The target is a protein from Liliopsida that contains the guanine nucleotide exchange domain of the translation elongation factor EF1B beta/delta subunit.

Target sequence: MAGQKLSVLLDVKPWDDETDMVKLEEAVRSVKMEGLTWGASKLVPVGFGMNKLQIMMTVVDDLVCVDDLVEDHLCAEPVNEYVQSCDIASFNKICKCFRA

Starting binder sequence: SKEVLRRILEELDLELKIRLREERGKIYEDVEVIRDGKRAEVRLEYDPKKGKFEMAAKFSKGELGISSSERREILKKLLRIFRRRVREMLN

Predicted complex (target, then binder):
């Protein structure tokens, strides 16, 4: 039985406008765990000369607690060198197949 | 924590100018970080309706000549001090 998959959009905010956003994204994507898959991303202006990284991830709900991922991995060292904060922008359940 | 920040500012020859303001139910702290007439800007915000602290910082035009680790240390201290002040105001 495969666990429920969730599509999660994260808003990842740097410390300041001089934070290296390429290295920030590399740091975020360096987080690996069973049930976690990183998806597409983009930079979104947020004012003050800053961008946020909007990044998709797919998680298997039984394997990944999103709140713990954010608190213990994305907002902790070494990723916290680049990442000030991370918010969950949206949640969606995915991968339902229809049968006739 | 205020004394750690003061020591860091002295070591880096930095001055802070701080302005507190309240606007539309939110609390703001506007901070200028100054060295030799050049300045960078930090804005801290607390939204009591959402219970949320935010910080934005613009160092690029200031040309202060401080490292990314130094900027991050200053910003962490500013945010910590702001959070404490706001929480004391709430209780």
């Amino acid at each position: 039985m495969a666990g429920q998959k969730l599509s999660v959009l994260l808003d990842v905010k740097p410390w300041d406008d001089e934070t290296d956003m390429v290295k920030l994204e590399e740091a975020v994507r360096s987080v690996k765990m069973e049930g976690l898959t990183w998806g597409a991303s983009k930079l979104v202006p947020v004012g003050f000369g800053m961008n946020k990284l909007q990044i998709m991830m797919t998680v298997v709900d039984d394997l990944v607690c999103v709140d713990d991922l954010v608190e213990d991995h994305l907002c902790a060292e070494p990723v916290n060198e680049y990442v000030q904060s991370c918010d969950i922008a949206s949640f969606n359940k995915i991968c339902k197949c229809f049968r006739a | 924590s205020k004394e750690v920040l003061r020591r860091i500012l002295e070591e880096l020859d930095l001055e802070l100018k701080i302005r507190l303001r309240e606007e539309r139910g939110k609390i703001y702290e506007d901070v200028e970080v100054i060295r030799d007439g050049k300045r960078a800007e930090v804005r801290l915000e607390y939204d009591p309706k959402k219970g949320k602290f935010e910080m934005a910082a613009k160092f690029s035009k200031g040309e202060l000549g401080i490292s990314s680790s130094e900027r991050r240390e200053i910003l962490k201290k500013l945010l910590r001090i702001f959070r404490r002040r706001v929480r004391e105001m709430l209780n």

All structures and effects described here come from computation, and none has been measured in an experiment.

## Round 1: Ala57Val

Ala57Val, in the binder's fourth strand, ranks far lower than the starting design, which remains the reference. Ala57 rests against the target's Asp16, and its backbone hydrogen bonds to the backbone of the target's Asp17. With valine, no reliable binding pose emerges. Backbone pairing requires a close approach, so a branched side chain probably takes up more room than this spot allows.

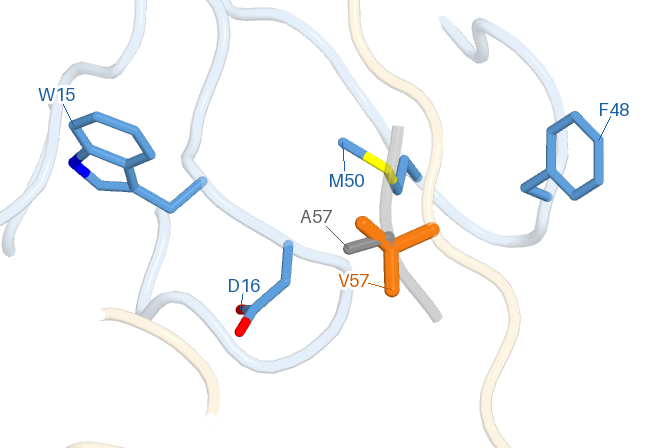
Ala57Val near target Trp15, Asp16, Phe48 and Met50, with the old side chain gray, the new one orange and the target's residues blue. Throughout, dashed lines are the polar contacts of just the one model drawn; some don't hold up in repeat predictions, and the text doesn't count them.

## Round 2: Glu41Gly

Replacing Glu41 in the third strand with glycine brings a large predicted loss. The glutamate lies against the target's Phe48, whereas the variant cannot be placed on the target with confidence. Glycine removes that contact and is also a poor strand former, so the cost may lie in the binder's own sheet.

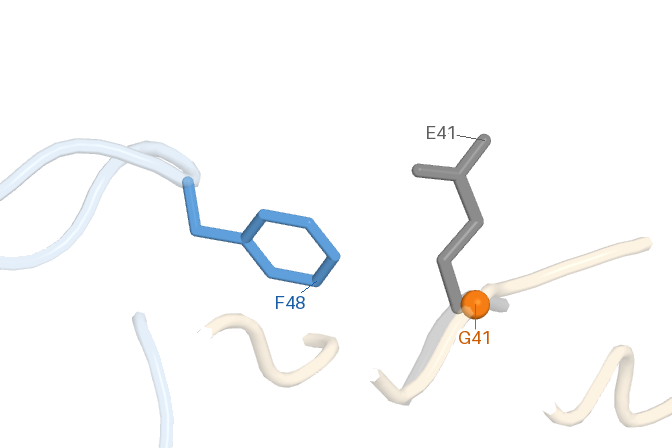
Glu41Gly beside target Phe48, with the variant laid onto the earlier design's pose.

## Round 3: Leu79Arg

Leu79Arg, in the second helix, ranks higher and becomes the reference. The leucine makes no consistent contact with the target, but the arginine reaches its Trp15. A long side chain ending in a flat, positive group is well suited to lying against an aromatic ring, which plausibly explains the gain. Elsewhere, the binder's Glu54 forms a salt bridge with the target's Lys13, while also coming near the like-charged Asp87 of the target.

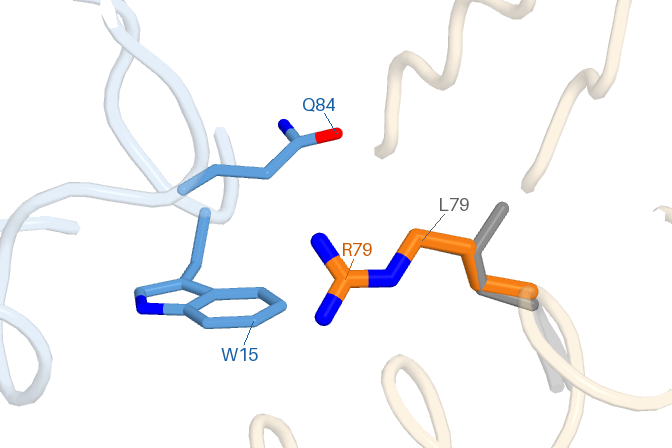
Leu79Arg with target Trp15 and Gln84.

## Round 4: Arg43Tyr

Predicted binding is weaker with Arg43Tyr in the third strand, and the substitution is dropped. Both side chains pack against the target's Phe48. However, the binder's Glu41 loses its contact with that ring, and the backbone of binder Met55 loses a hydrogen bond to target Lys13. The rigid tyrosine may shift how the sheet sits, although the contacts do not establish the cause.

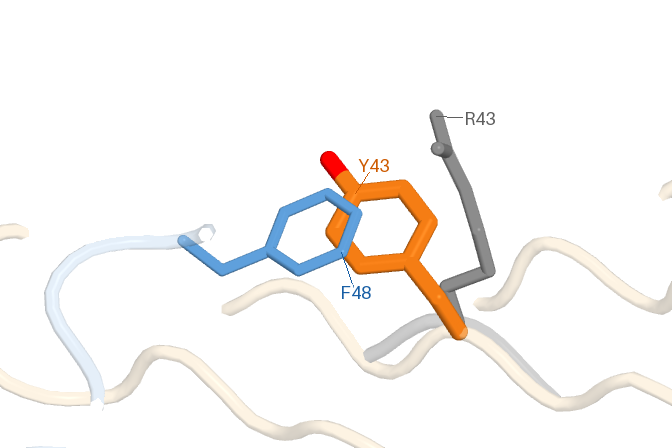
Arg43Tyr next to target Phe48.

## Round 5: Arg79Phe

Arg79Phe ranks worse than the reference, so the arginine stays. Phenylalanine gives up the packing against the target's Trp15 and only grazes its Gln84. Since leucine also fails to engage the tryptophan, this position seems to need reach, and perhaps positive charge, more than hydrophobic bulk.

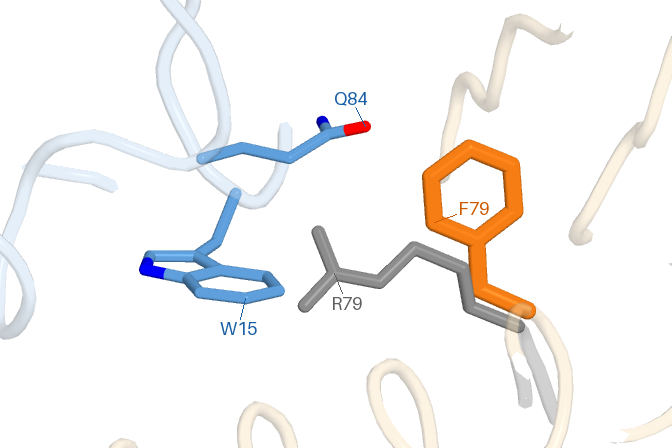
Arg79Phe alongside target Trp15 and Gln84.

## Round 6: Met55Gln

In the fourth strand, Met55Gln is expected to reduce affinity sharply and is not kept. The methionine packs against the target's Trp15 and Gln84, while its backbone hydrogen bonds to target Lys13 and Gln84. Glutamine makes only glancing contact with these residues. It is similar in length, so its polar amide is probably a poor replacement for a nonpolar side chain against the tryptophan.

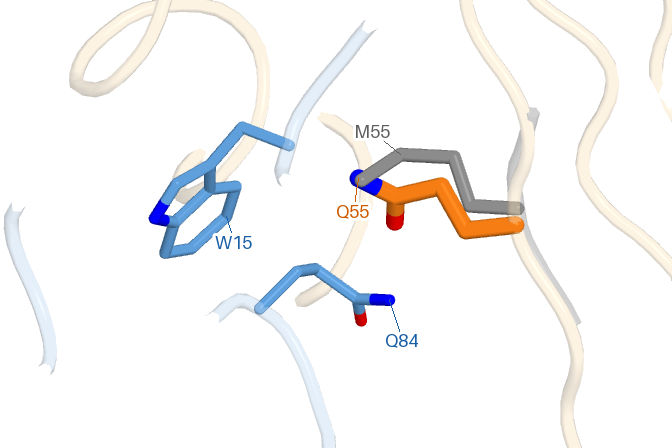
Met55Gln with target Trp15 and Gln84.

## Round 7: Val42Phe

The third-strand substitution Val42Phe ranks far worse, leaving the reference unchanged. Valine only brushes the target's Phe48, yet the variant has no dependable pose. So slight a contact does little to explain the result. One possibility is that the large ring disturbs the binder's own packing.

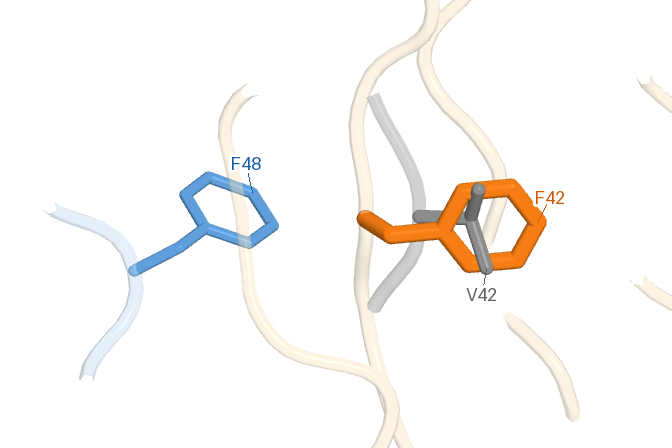
Val42Phe near target Phe48, with the variant placed on the earlier design's pose.

## Round 8: Met55Ala

Met55Ala gives a large predicted loss and is discarded. Alanine keeps the backbone hydrogen bond to the target's Gln84, but loses the one to Lys13, along with the packing on Trp15 and Gln84. A new hydrogen bond from the binder's Arg79 to target Gln84 does not compensate. Together with round 6, this suggests that position 55 needs both length and nonpolar character.

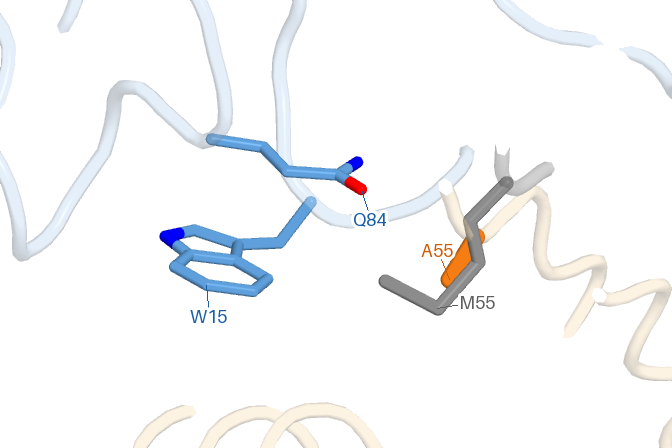
Met55Ala beside target Trp15 and Gln84.

## Round 9: Ala57Val

Ala57Val, now made in the reference that carries Arg79, again ranks far lower and is set aside. Where alanine packs on the target's Asp16 and pairs with the backbone of its Asp17, valine once more yields no trustworthy pose. The added helix contact evidently cannot offset the suspected crowding.

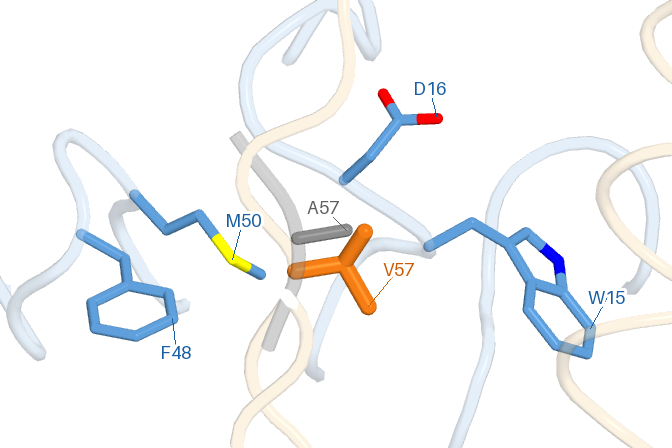
Ala57Val among target Trp15, Asp16, Phe48 and Met50.

## Round 10: Lys58Ala

With Lys58Ala in the fourth strand, predicted binding is much weaker, so the lysine is retained. It lies against the target's Asp17 and Phe48, and without it the modelled pose becomes uncertain. Its long side chain probably helps by spanning these separate loops, and its charge suits the acidic surroundings. Alanine offers neither feature.

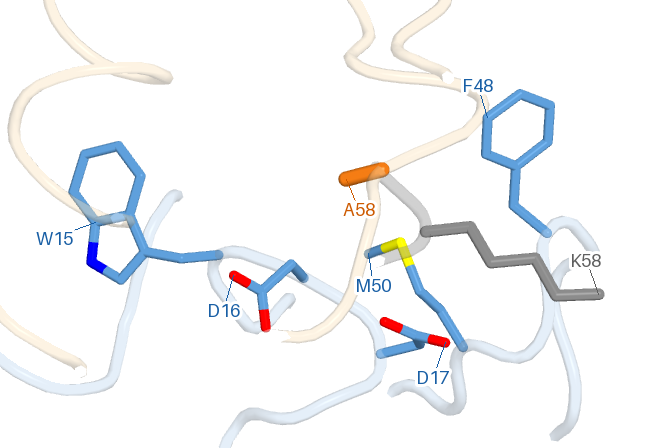
Lys58Ala with target Trp15, Asp16, Asp17, Phe48 and Met50, the variant superimposed on the earlier design's pose.

## Round 11: Arg71Gln

Arg71Gln, in the second helix, ranks lower and is not carried forward. The arginine forms salt bridges with the target's Asp16 and Glu18 and packs against the latter. Glutamine still hydrogen bonds to both, but it is neutral, and this acidic loop appears to prefer a full positive charge. The binder's Glu54 also moves away from the like charge of target Asp87, without rescuing the variant.

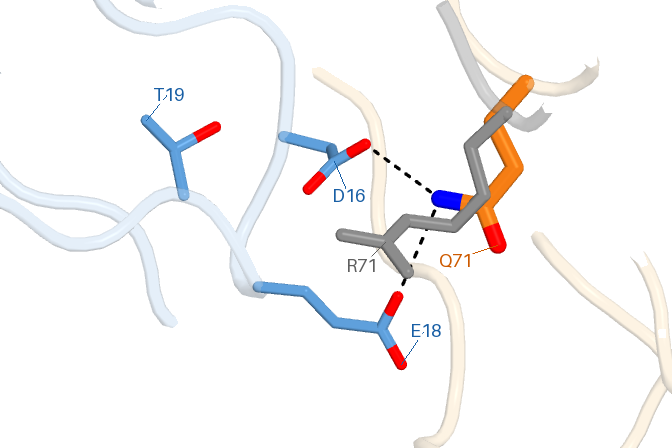
Arg71Gln facing target Asp16, Glu18 and Thr19.

## Round 12: Phe59Glu

A large predicted loss follows from Phe59Glu, in the loop after the fourth strand, and the reference stands. Phenylalanine packs on the target's Asp16 and Glu18, and its backbone hydrogen bonds to target Asp17. The variant adopts a different pose, in which the glutamate packs on the target's Trp15 and pairs with its backbone. Losing the ring and bringing a negative charge to an acidic loop probably both disfavor the original arrangement.

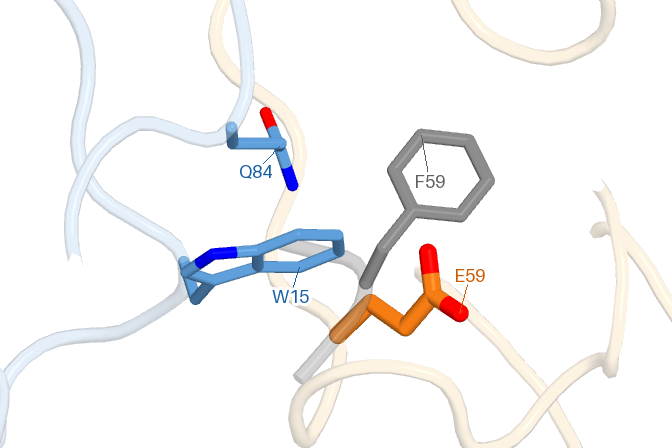
Phe59Glu with target Trp15 and Gln84, the old binder laid onto the new pose.

## Round 13: Arg43Leu

Arg43Leu ranks about level with the reference, which keeps its arginine. Leucine packs on the target's Phe48 just as arginine does, so the charge seems dispensable here. Given the result with tyrosine, an aliphatic surface may suit this position better than an aromatic ring.

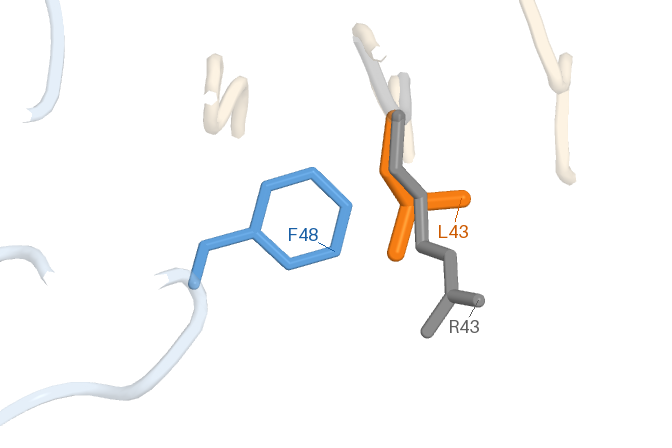
Arg43Leu against target Phe48.

## Round 14: Leu75Trp

Leu75Trp, in the second helix, is expected to reduce affinity greatly and is left behind. The new ring keeps leucine's packing against the target's Trp15 and adds a hydrogen bond to its Asp16, while binder Ala56 now touches target Met50. However, binder Ser60 loses its hydrogen bonding to target Asp17, and the Met55 backbone lets go of target Lys13. The bulky ring likely pushes the binder out of its close fit, at a cost that the new contacts cannot repay.

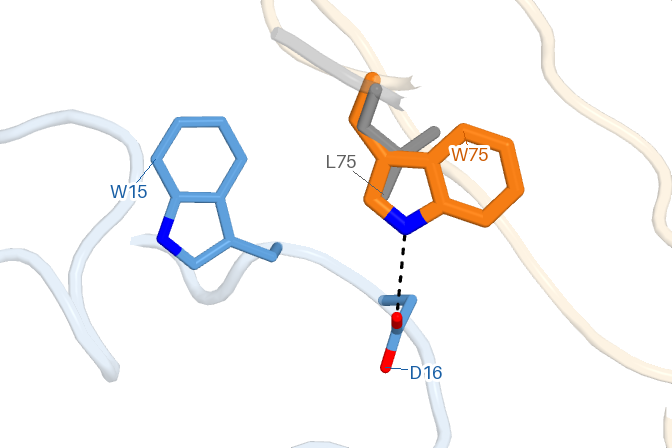
Leu75Trp with target Trp15 and Asp16.

## Round 15: Val42Ile

Val42Ile leaves predicted binding essentially unchanged, and the reference keeps valine. Either residue only skims the target's Phe48, and a new hydrogen bond from the backbone of binder Ser60 to target Glu18 brings no clear benefit. The position appears to accept a slightly larger branched side chain, though not the ring tried in round 7.

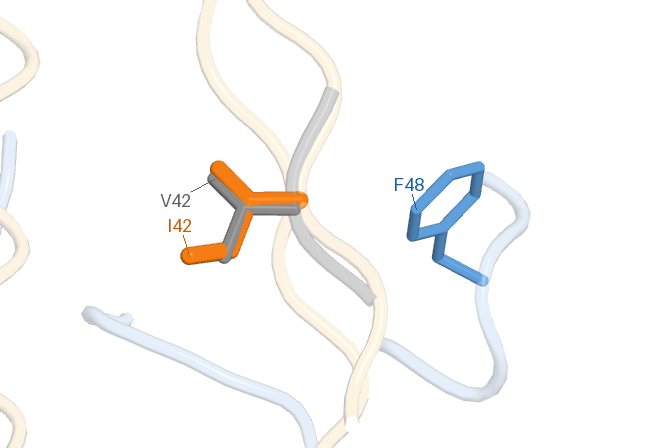
Val42Ile near target Phe48.

## Round 16: Ala56Leu

Ala56Leu, in the fourth strand, ranks better and becomes the reference. Alanine contacts only the target's Phe48, whereas leucine also reaches its Met50, and fuller coverage of this hydrophobic patch is the likely source of the gain. The backbone of binder Ser60 gains a hydrogen bond to target Glu18, and binder Glu54 moves away from target Asp87. The packing of binder Glu41 on Phe48 and the hydrogen bond from binder Met55 to Lys13 both disappear, so neither seems essential.

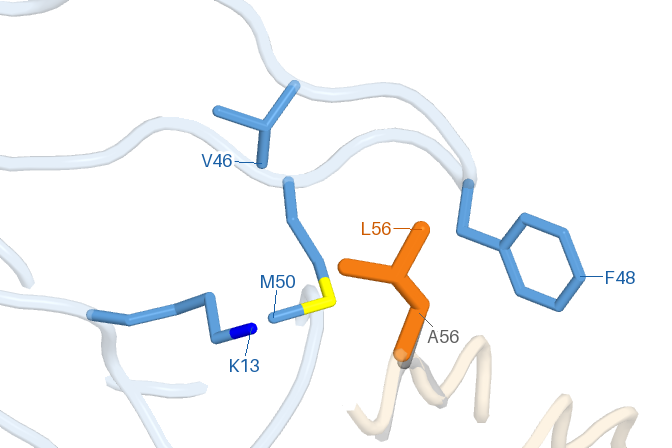
Ala56Leu with target Lys13, Val46, Phe48 and Met50.

## What the target wants from a binder

The best design overall combines Leu79Arg and Ala56Leu. It ranks far higher than the starting design, and its interface is predicted with confidence.

Final binder sequence: SKEVLRRILEELDLELKIRLREERGKIYEDVEVIRDGKRAEVRLEYDPKKGKFEMLAKFSKGELGISSSERREILKKLRRIFRRRVREMLN

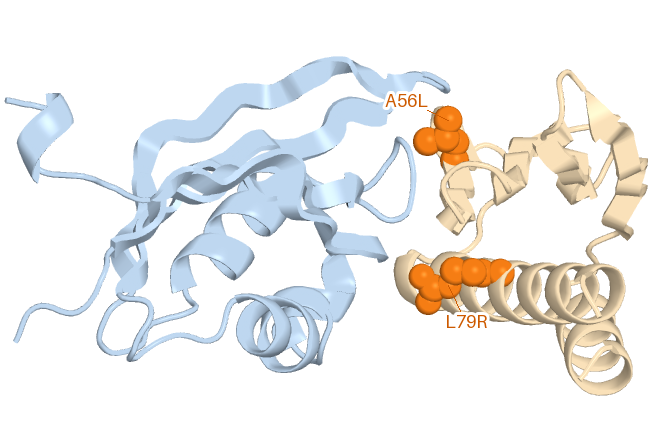
The final complex, with the target pale blue, the binder pale orange and the side chains at Leu56 and Arg79 as orange spheres.

The predictions favor a binder whose fourth strand and second helix close around the target's loop from Trp15 to Glu18. At the target's Trp15, they favor a long nonpolar side chain at binder position 55, a moderately sized one at 75 and a far-reaching arginine at 79. The binder's Arg72 and Lys76 also pack on this ring.

Along the acidic part of the loop, the models prefer a small Ala57 for backbone pairing, a long Lys58, the ring of Phe59 and a positive Arg71. The binder's backbone from Ser60 to Gly62 hydrogen bonds to target Glu18. Other salt bridges, untested by substitution, join binder Lys52 to target Asp87 and binder Arg72 to target Glu77. At the target's Phe48 and Met50, leucine is favored over alanine at binder position 56, while arginine or leucine serves equally at 43.

The predictions argue against extra bulk at binder position 57, large rings at 42, 43, 75 and 79, and glycine at 41. They also disfavor shortening 55 or 58, making 55 polar, neutralizing 71 or placing an acid at 59. What they reward is a side chain that reaches uncovered target surface while preserving the close fit along the loop.